# A minibinder against SirA, swap by swap

The target was the sporulation inhibitor of replication protein SirA, from Bacillota: MKYMIYEYATGMEKLFEQYPHLKDYFDSLTLDNNYLIQLMECAYKNVDYLNDVIYSALSKRQEYHRIGHLHIFENQLTHEIIRLEVKKYAIEVESRDKNNIFFDILYHNLKSYVIINGNL

The starting design was a minibinder of 64 residues: NSKINSDISEEERQKRIDANEKLIKKLSKKLASGKPSEEDGGLTMEDIRNILEFLYIWLDFLQQ

The two are predicted to dock like this:
């Protein structure tokens, strides 16, 4: 399965506490256009810092490989390959299960986020 | 904390304000023209109004 993780900009959680219907609308937006990156710059945190966070957590594991912003983990028993790409305002994950070694790291480092499933 | 979040650095706050104002100007011009275009990627005028409402509320929050 393939899914996206977005970390909200600092302070957005306070806004959504005051305006809960805005959160529902904002999370429902599907933008395939010029405004997507501009809206992301307004509303989401740059997640490039996670590249080094992930690397530091996993660099000594032989199952782990890093190619720039792409992080790959191969389970030696099952040969399942988990792919995670850190994009500037998003994290793209391709995995069998949502719960995986990358997600454990992300869970401890993301403050406020949303997970949006892509097409299977 | 009930006010604008003290965890936001002034540099990040100003960056968010600038990005917000830029997008508000772009969408406000589009709404005033009343002309849908393919460059809008399927956004309706109603979608543009809803996005503008979000951006104004977020901008007001950032400036507190």
């Amino acid at each position: 399965m393939k899914y996206m993780i977005y970390e909200y900009a600092t302070g957005m959680e306070k806004l959504f506490e005051q305006y809960p219907h805005l959160k529902d609308y904002f999370d429902s937006l599907t933008l395939d256009n010029n405004y997507l990156i501009q809206l992301m710059e307004c509303a989401y945190k740059n997640v490039d810092y996670l590249n080094d966070v992930i690397y530091s957590a996993l660099s000594k594991r032989q199952e782990y490989h890093r190619i720039g912003h792409l992080h790959i983990f191969e389970n030696q028993l099952t040969h399942e390959i988990i792919r995670l790409e850190v994009k500037k305002y998003a994290i793209e994950v391709e995995s069998r299960d949502k719960n995986n070694i990358f997600f454990d790291i992300l869970y401890h480092n993301l403050k406020s986020y949303v997970i949006i499933n892509g097409n299977l | 904390n009930s006010k604008i979040n003290s965890d936001i650095s002034e540099e990040e706050r100003q960056k968010r304000i600038d990005a917000n104002e830029k997008l508000i100007k772009k969408l406000s011009k589009k709404l005033a023209s009343g002309k849908p275009s393919e460059e809008d990627g399927g956004l309706t005028m109603e979608d543009i109004r809803n996005i503008l409402e979000f951006l104004y509320i977020w901008l007001d929050f950032l400036q507190q």

The site on SirA was largely helical, with nonpolar side chains such as M12, L15, L22, F26, L39 and C42 alongside the tyrosines Y19, Y25 and Y35. The binder's first helix lay along the target's Y35 to Y44 stretch, its connecting loop reached L31, N33 and Y35, and its second helix faced mainly the region from G11 to L29.

All structures and binding changes described here were computed from a model of the interface, not measured.

## Helix 1 and its neighbours

Trial 1 made the swap A19Q in helix 1, and predicted affinity stayed about the same. The binder's alanine had only grazed target residues E41 and C42, and glutamine did likewise, its longer polar side chain finding no hydrogen-bond partner on SirA. The starting sequence remained the best design so far.

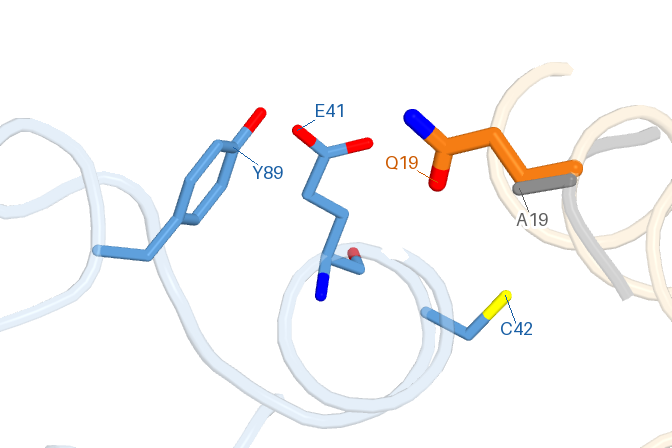
A19Q near target residues E41, C42 and Y89, with the old side chain in gray, the new one in orange and the target's residues in blue. These views use one predicted model apiece and draw its polar contacts as dashes; the text goes by what most predictions agree on, which may be fewer bonds.

Trial 2 combined K15I/D47M/N50T and was predicted to weaken binding. In helix 2, N50 had rested against the target's Y25 and D47 had brushed it, while K15 of helix 1 had just reached the target's Y89. The variant could not be placed reliably on SirA, so its contacts offered no explanation, and the swaps were dropped.

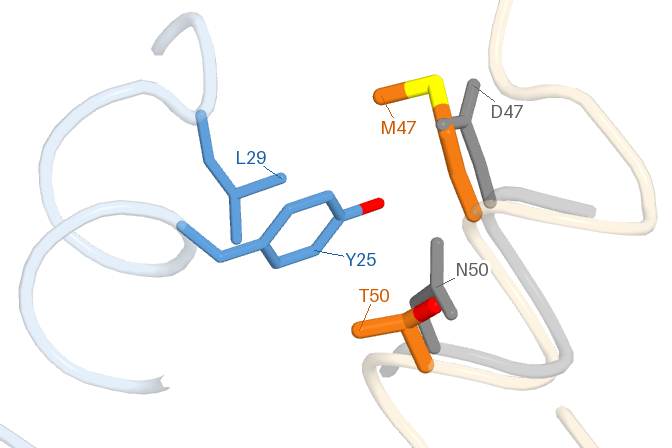
D47M and N50T beside target residues Y25 and L29.

With R16K in trial 3, predicted affinity rose. Both side chains carry a positive charge suited to backbone carbonyls, and both hydrogen-bonded from helix 1 to the backbone of the target's E41 and Y44. Arginine had leaned on target A9, whereas lysine lay against C42. The binder's A19 also settled onto C42, and its W58 and F61 gained contact with A9 and Y19, respectively. The slimmer lysine may have allowed a closer fit while preserving the hydrogen bonds. R16K was carried forward.

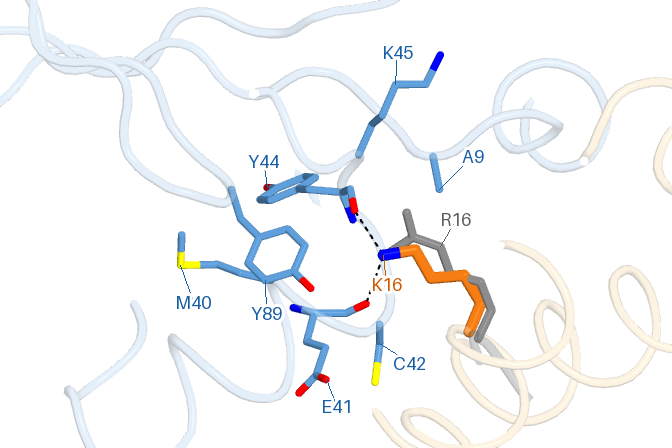
R16K among target residues including A9, E41, C42 and Y44.

Trial 4, K16R/K26Q/E39D, was predicted to be harmful relative to the new best design so far. Restoring arginine removed the contacts of binder positions 16 and 19 with target C42. Further along helix 1, position 26 exchanged contact with target Y35 for a hydrogen bond to Q38, and loop position 39 lost its faint touch on target N34. Given trial 3, the reversal probably contributed, though the effects of the other swaps were not separated. K16 stayed.

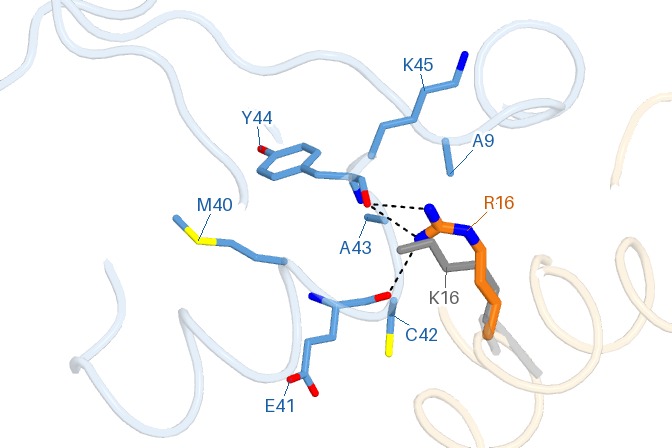
K16R with target residues including A9, E41, C42 and Y44.

Predicted binding was much weaker after I4M/L23I/I57V in trial 5. In helix 1, methionine lost the contact I4 had made with target K14, and I23 kept target Q38 and L39 but no longer reached C42. In helix 2, V57 still met target L15 and Y19. Isoleucine branches closer to the backbone than leucine, so it may have fitted position 23 poorly despite its equal size, but no swap was tested alone. None was kept.

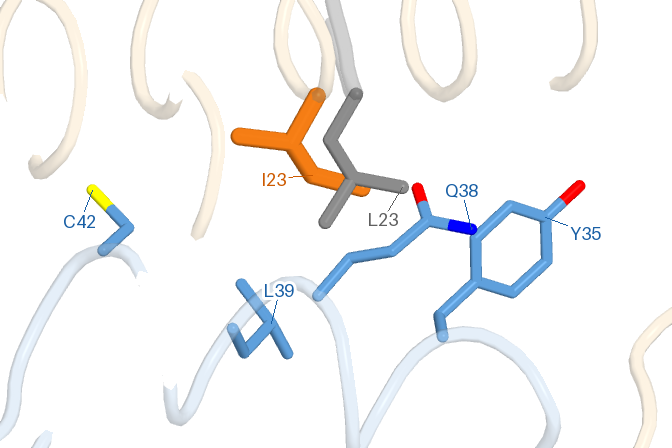
L23I facing target residues Y35, Q38, L39 and C42.

The I8V swap of trial 6 was predicted to be harmless, though without benefit. Shortening this helix 1 side chain removed its contact with target T10, which suggested that the contact contributed little. The best design so far retained I8.

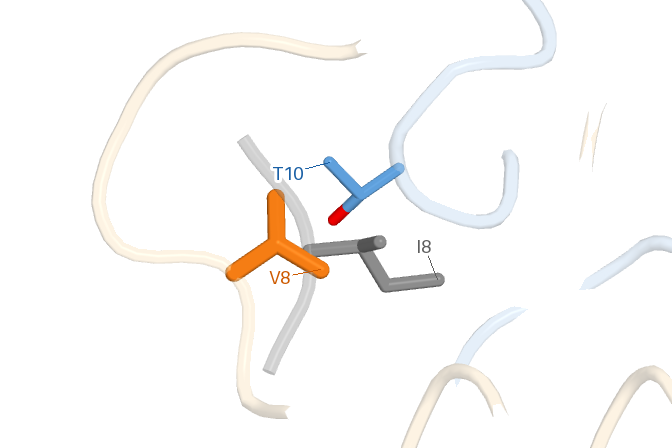
I8V next to target residue T10.

## The end of helix 2

Trial 7 introduced F61L, which left predicted affinity essentially unchanged. The phenylalanine had touched target L15, Q18 and Y19. Leucine kept only L15, which the binder's F54 now also reached. A smaller nonpolar side chain apparently sufficed at position 61, but the swap was not adopted.

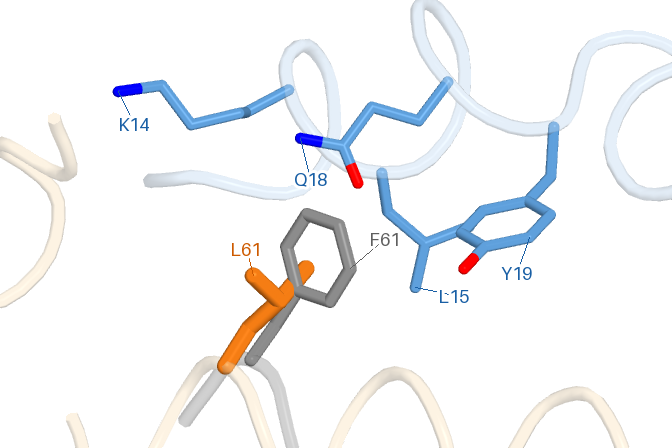
F61L with target residues K14, L15, Q18 and Y19.

In trial 8, W58I was predicted to be severely damaging. The tryptophan had lain against target A9, G11, M12 and L15 while hydrogen-bonding to the backbone of C42. With isoleucine, no dependable arrangement of the complex emerged. Isoleucine is hydrophobic but has neither a broad ring nor a side-chain hydrogen-bond donor, and either loss could have mattered. The swap was discarded.

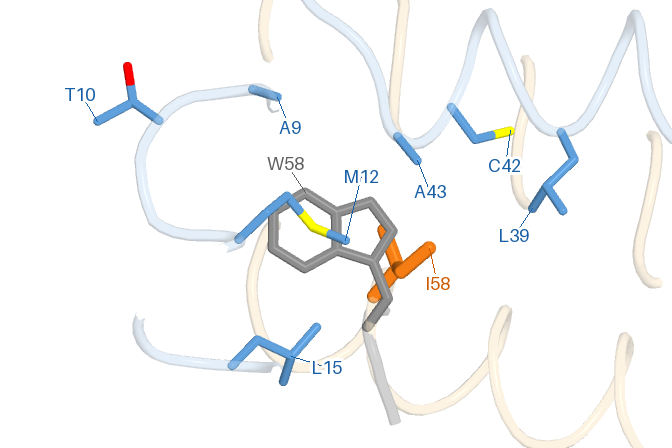
W58I amid target residues including A9, M12, L15 and C42.

Trial 9 brought together N20T/W58Y/F61I, and predicted affinity rose sharply. Tyrosine at 58 preserved the contacts with target G11, M12 and L15 and the hydrogen bond to the C42 backbone, and it rested against C42 in place of A9. Like tryptophan, it offers an aromatic ring bearing a donor, which may explain why it could serve here.

The binder's I61 kept target L15 and Y19 and traded Q18 for K14, while T20 in helix 1 only skimmed C42, as asparagine had. The binder's F54 gained contact with target L15, L22 and Y25, although D47 and N50 let go of Y25. A better seating of helix 2 was a plausible cause, but the credit belonged to the swaps as a set. All three joined R16K in the best design so far.

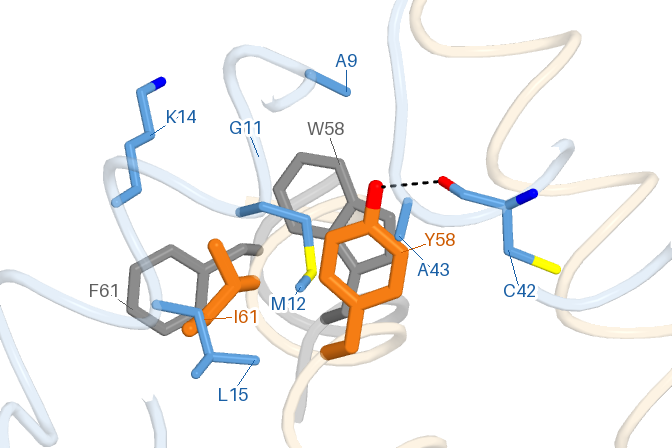
W58Y and F61I against target residues including G11, M12, K14, L15 and C42.

## The contact face of helix 1

K16L, in trial 10, was predicted to weaken binding. Leucine still touched target C42, but it lost A9 and could not reproduce lysine's hydrogen bonds to the backbone of E41 and Y44. Together with the arginine results, this suggested that position 16 needed both a slender chain and a tip able to donate hydrogen bonds. Lysine was retained.

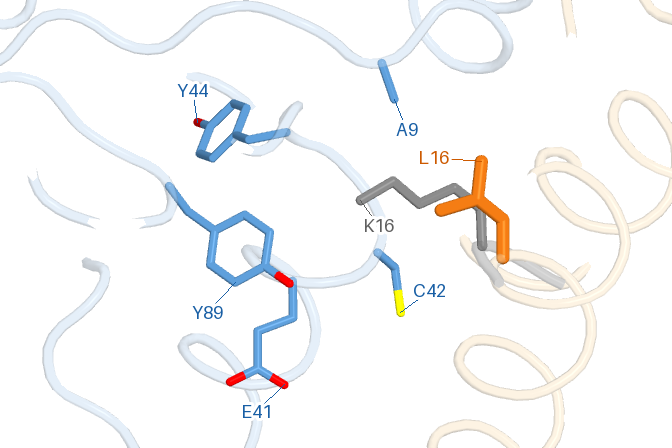
K16L near target residues A9, E41, C42, Y44 and Y89.

Trial 11 tested L27I, and the swap was predicted to be tolerated, with no real change in affinity. Either isomer lay against the ring of target Y35. Nearby, the binder's K26 gained a hydrogen bond to Q38 and its K30 met Y35, while loop residue L43 lost target L31 and Y35. These gains and losses may have cancelled, and L27 stayed.

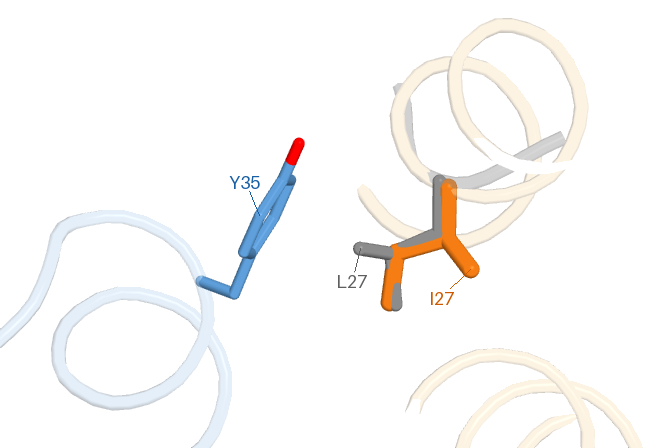
L27I beside target residue Y35.

## The middle of helix 2

Predicted affinity fell steeply with F54E in trial 12. The phenylalanine had occupied a hydrophobic patch formed by target M12, L15, L22, Y25 and F26, and the glutamate variant had no trustworthy placement on SirA. Burying a carboxylate among such residues would strip away its water with little compensation, a likely reason for the result. The swap was rejected.

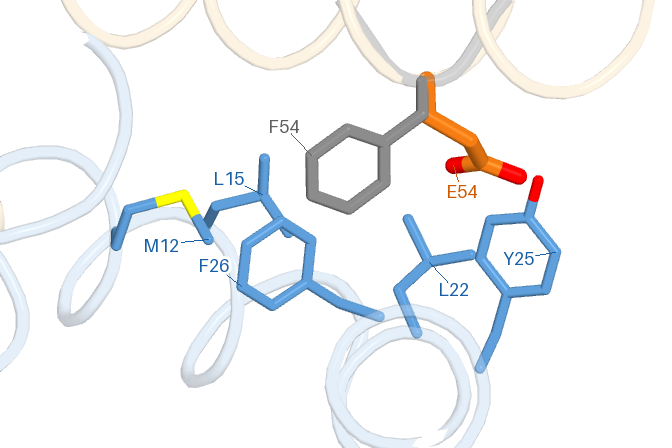
F54E, with the variant laid onto the earlier design's pose, among target residues M12, L15, L22, Y25 and F26.

Trial 13 tried F54W, and predicted binding was much weaker. Tryptophan kept target M12, L15 and F26 and reached L39, but gave up L22 and Y25. Elsewhere, the binder's Y58 lost L15, its I61 lost Y19 and its L23 lost C42. The larger ring system seemed to unsettle the surrounding fit, so aromatic character alone was not enough. F54 remained.

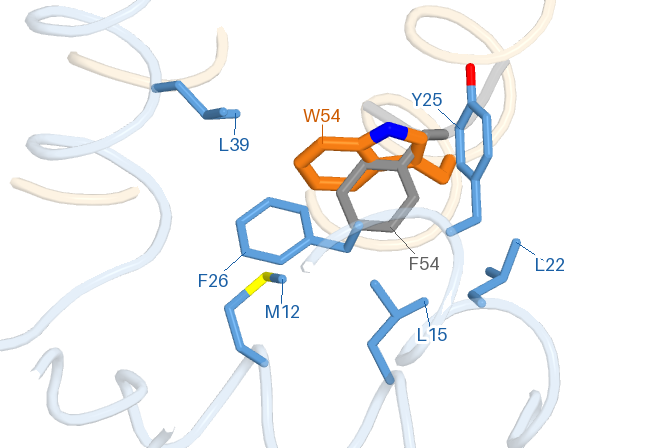
F54W with target residues M12, L15, L22, Y25, F26 and L39.

F54H followed in trial 14 and was predicted to be very harmful. The binder shifted, leaving histidine against target L15, Y19 and L22 but away from M12, Y25 and F26. Histidine is smaller and more polar than phenylalanine. Taken together, the swaps at 54 pointed to a patch selective for both size and nonpolar character, and the best design so far kept phenylalanine.

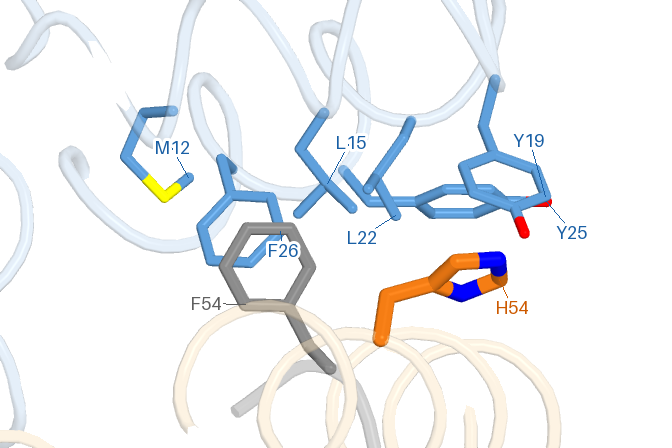
F54H among target residues M12, L15, Y19, L22, Y25 and F26.

## Across both helices and the loop

Under L23V/K26R/L55Y in trial 15, predicted affinity fell. In helix 1, L23 had spanned target Q38, L39 and C42, whereas the shorter valine scarcely reached Q38. R26 kept target Y35 but lost Q38. In helix 2, Y55 settled against target L39 and hydrogen-bonded to its backbone. However, the binder moved, and its K16 lost the backbone bonds to E41 and Y44. The new contacts apparently did not repay those losses, whichever swap caused the movement, and the set was dropped.

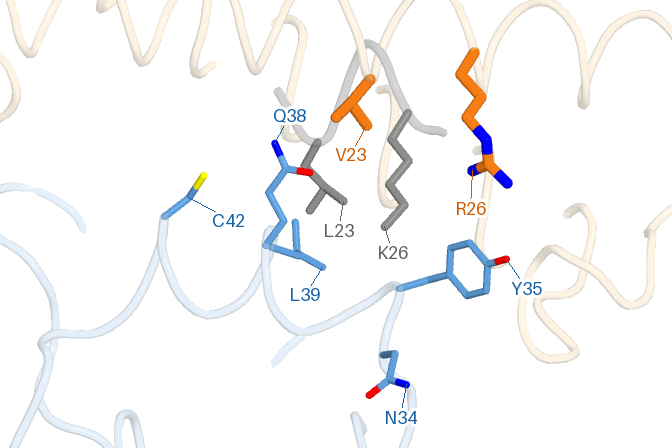
L23V and K26R facing target residues N34, Y35, Q38, L39 and C42.

Trial 16, D40E/I57K/Y58Q, was predicted to weaken binding greatly. In the loop, D40 had hydrogen-bonded to target Y35 and, through its own backbone, to N33. In helix 2, I57 had covered target L15 and Y19, and Y58 had bridged G11, M12, L15 and C42. The binder changed position, and none of the replacements held a lasting contact. Putting charged or polar groups against a nonpolar surface probably hurt, though the longer acid in the loop could also have contributed. Nothing was carried forward.

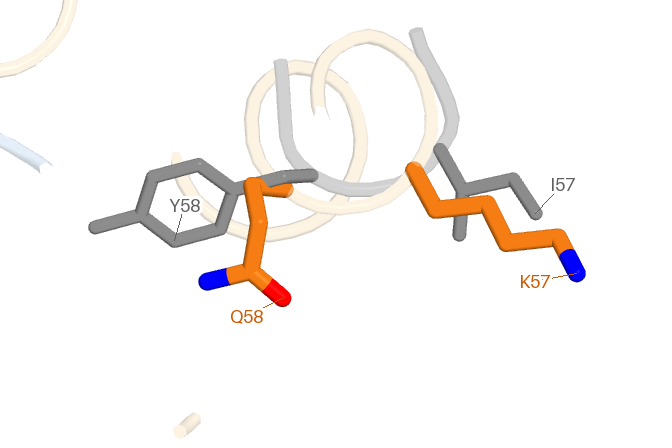
Y58Q and I57K, with the old binder laid onto the new pose.

Trial 17 made the swap L62Y near the end of helix 2, and predicted affinity fell a long way. Leucine had made only glancing contact with target G11, and tyrosine found no stable partner. Yet the binder was repositioned, and its K16 lost target C42 and the backbone bonds to E41 and Y44. The bulkier ring may not have fitted the earlier arrangement, but the local contacts did not explain so large an effect. L62 was kept.

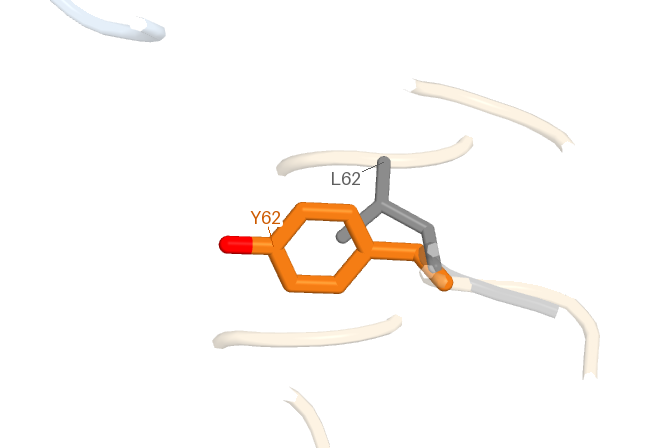
L62Y, with the old binder superimposed on the new pose.

In trial 18, I51M/I57F/Y58I was predicted to be highly damaging. With these helix 2 swaps the binder shifted. M51 made fuller contact with target Y25 and reached L39, but F57 lost target Y19. I58 kept target M12 and C42 while losing G11, L15 and the backbone hydrogen bond. This echoed trial 8 and made isoleucine at 58 a reasonable suspect, although the other swaps could not be cleared. The set was not adopted.

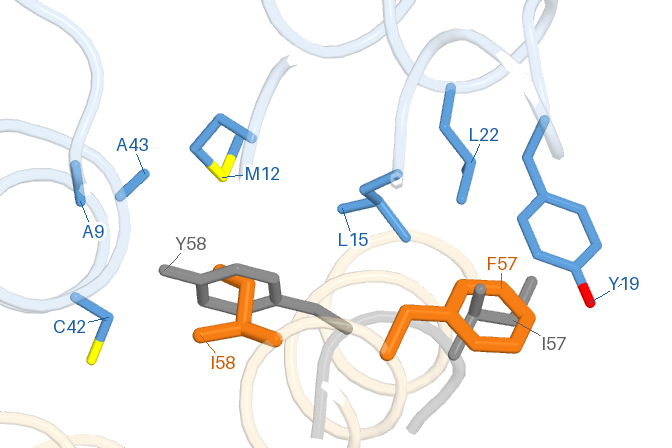
Y58I and I57F with target residues including M12, L15, Y19 and C42.

## The interface as a whole

The best design overall came from trial 9 and carried R16K/N20T/W58Y/F61I. Its predicted binding was much stronger than that of the starting design, and its interface was modelled with confidence.

Its sequence was: NSKINSDISEEERQKKIDATEKLIKKLSKKLASGKPSEEDGGLTMEDIRNILEFLYIYLDILQQ

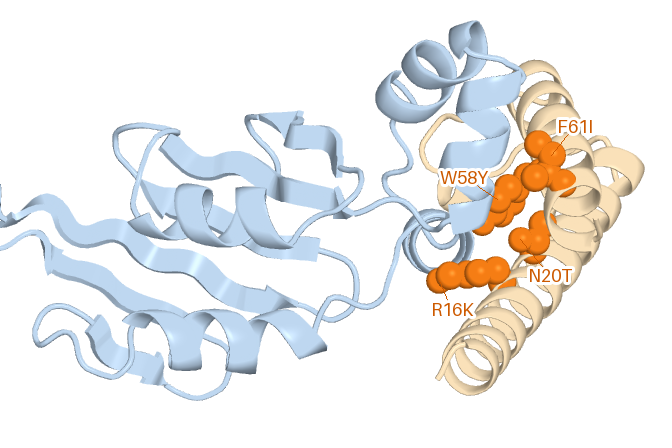
The whole final complex, with the target in pale blue, the binder in pale orange and the side chains that differ from the start as orange spheres.

On the binder's helix 2, the predictions favored a closely fitted hydrophobic face. Position 54 did best with phenylalanine against SirA's M12, L15, L22, Y25 and F26. Position 58 appeared to need an aromatic ring able to hydrogen-bond to the target's C42 backbone, with tyrosine present in the best combination. Isoleucines at 57 and 61 covered target L15 and Y19, and position 61 did not require a ring.

On helix 1, the predictions favored lysine at 16, where it reached the backbone of target E41 and Y44. The best design also kept leucine at 23 against target Q38, L39 and C42, and surrounded target Y35 with the binder's K26, L27, D40 and L43, although most of these were never changed alone. Positions 8, 19 and 27 accepted the swaps tried without predicted gain.

The predictions argued against a charged, more polar or larger side chain at 54, isoleucine at 58, leucine or arginine at 16, and tyrosine at 62. Overall, they favored designs that kept the binder's rings at 54 and 58 seated on SirA's nonpolar surface while K16 held its hydrogen bonds to the target's backbone.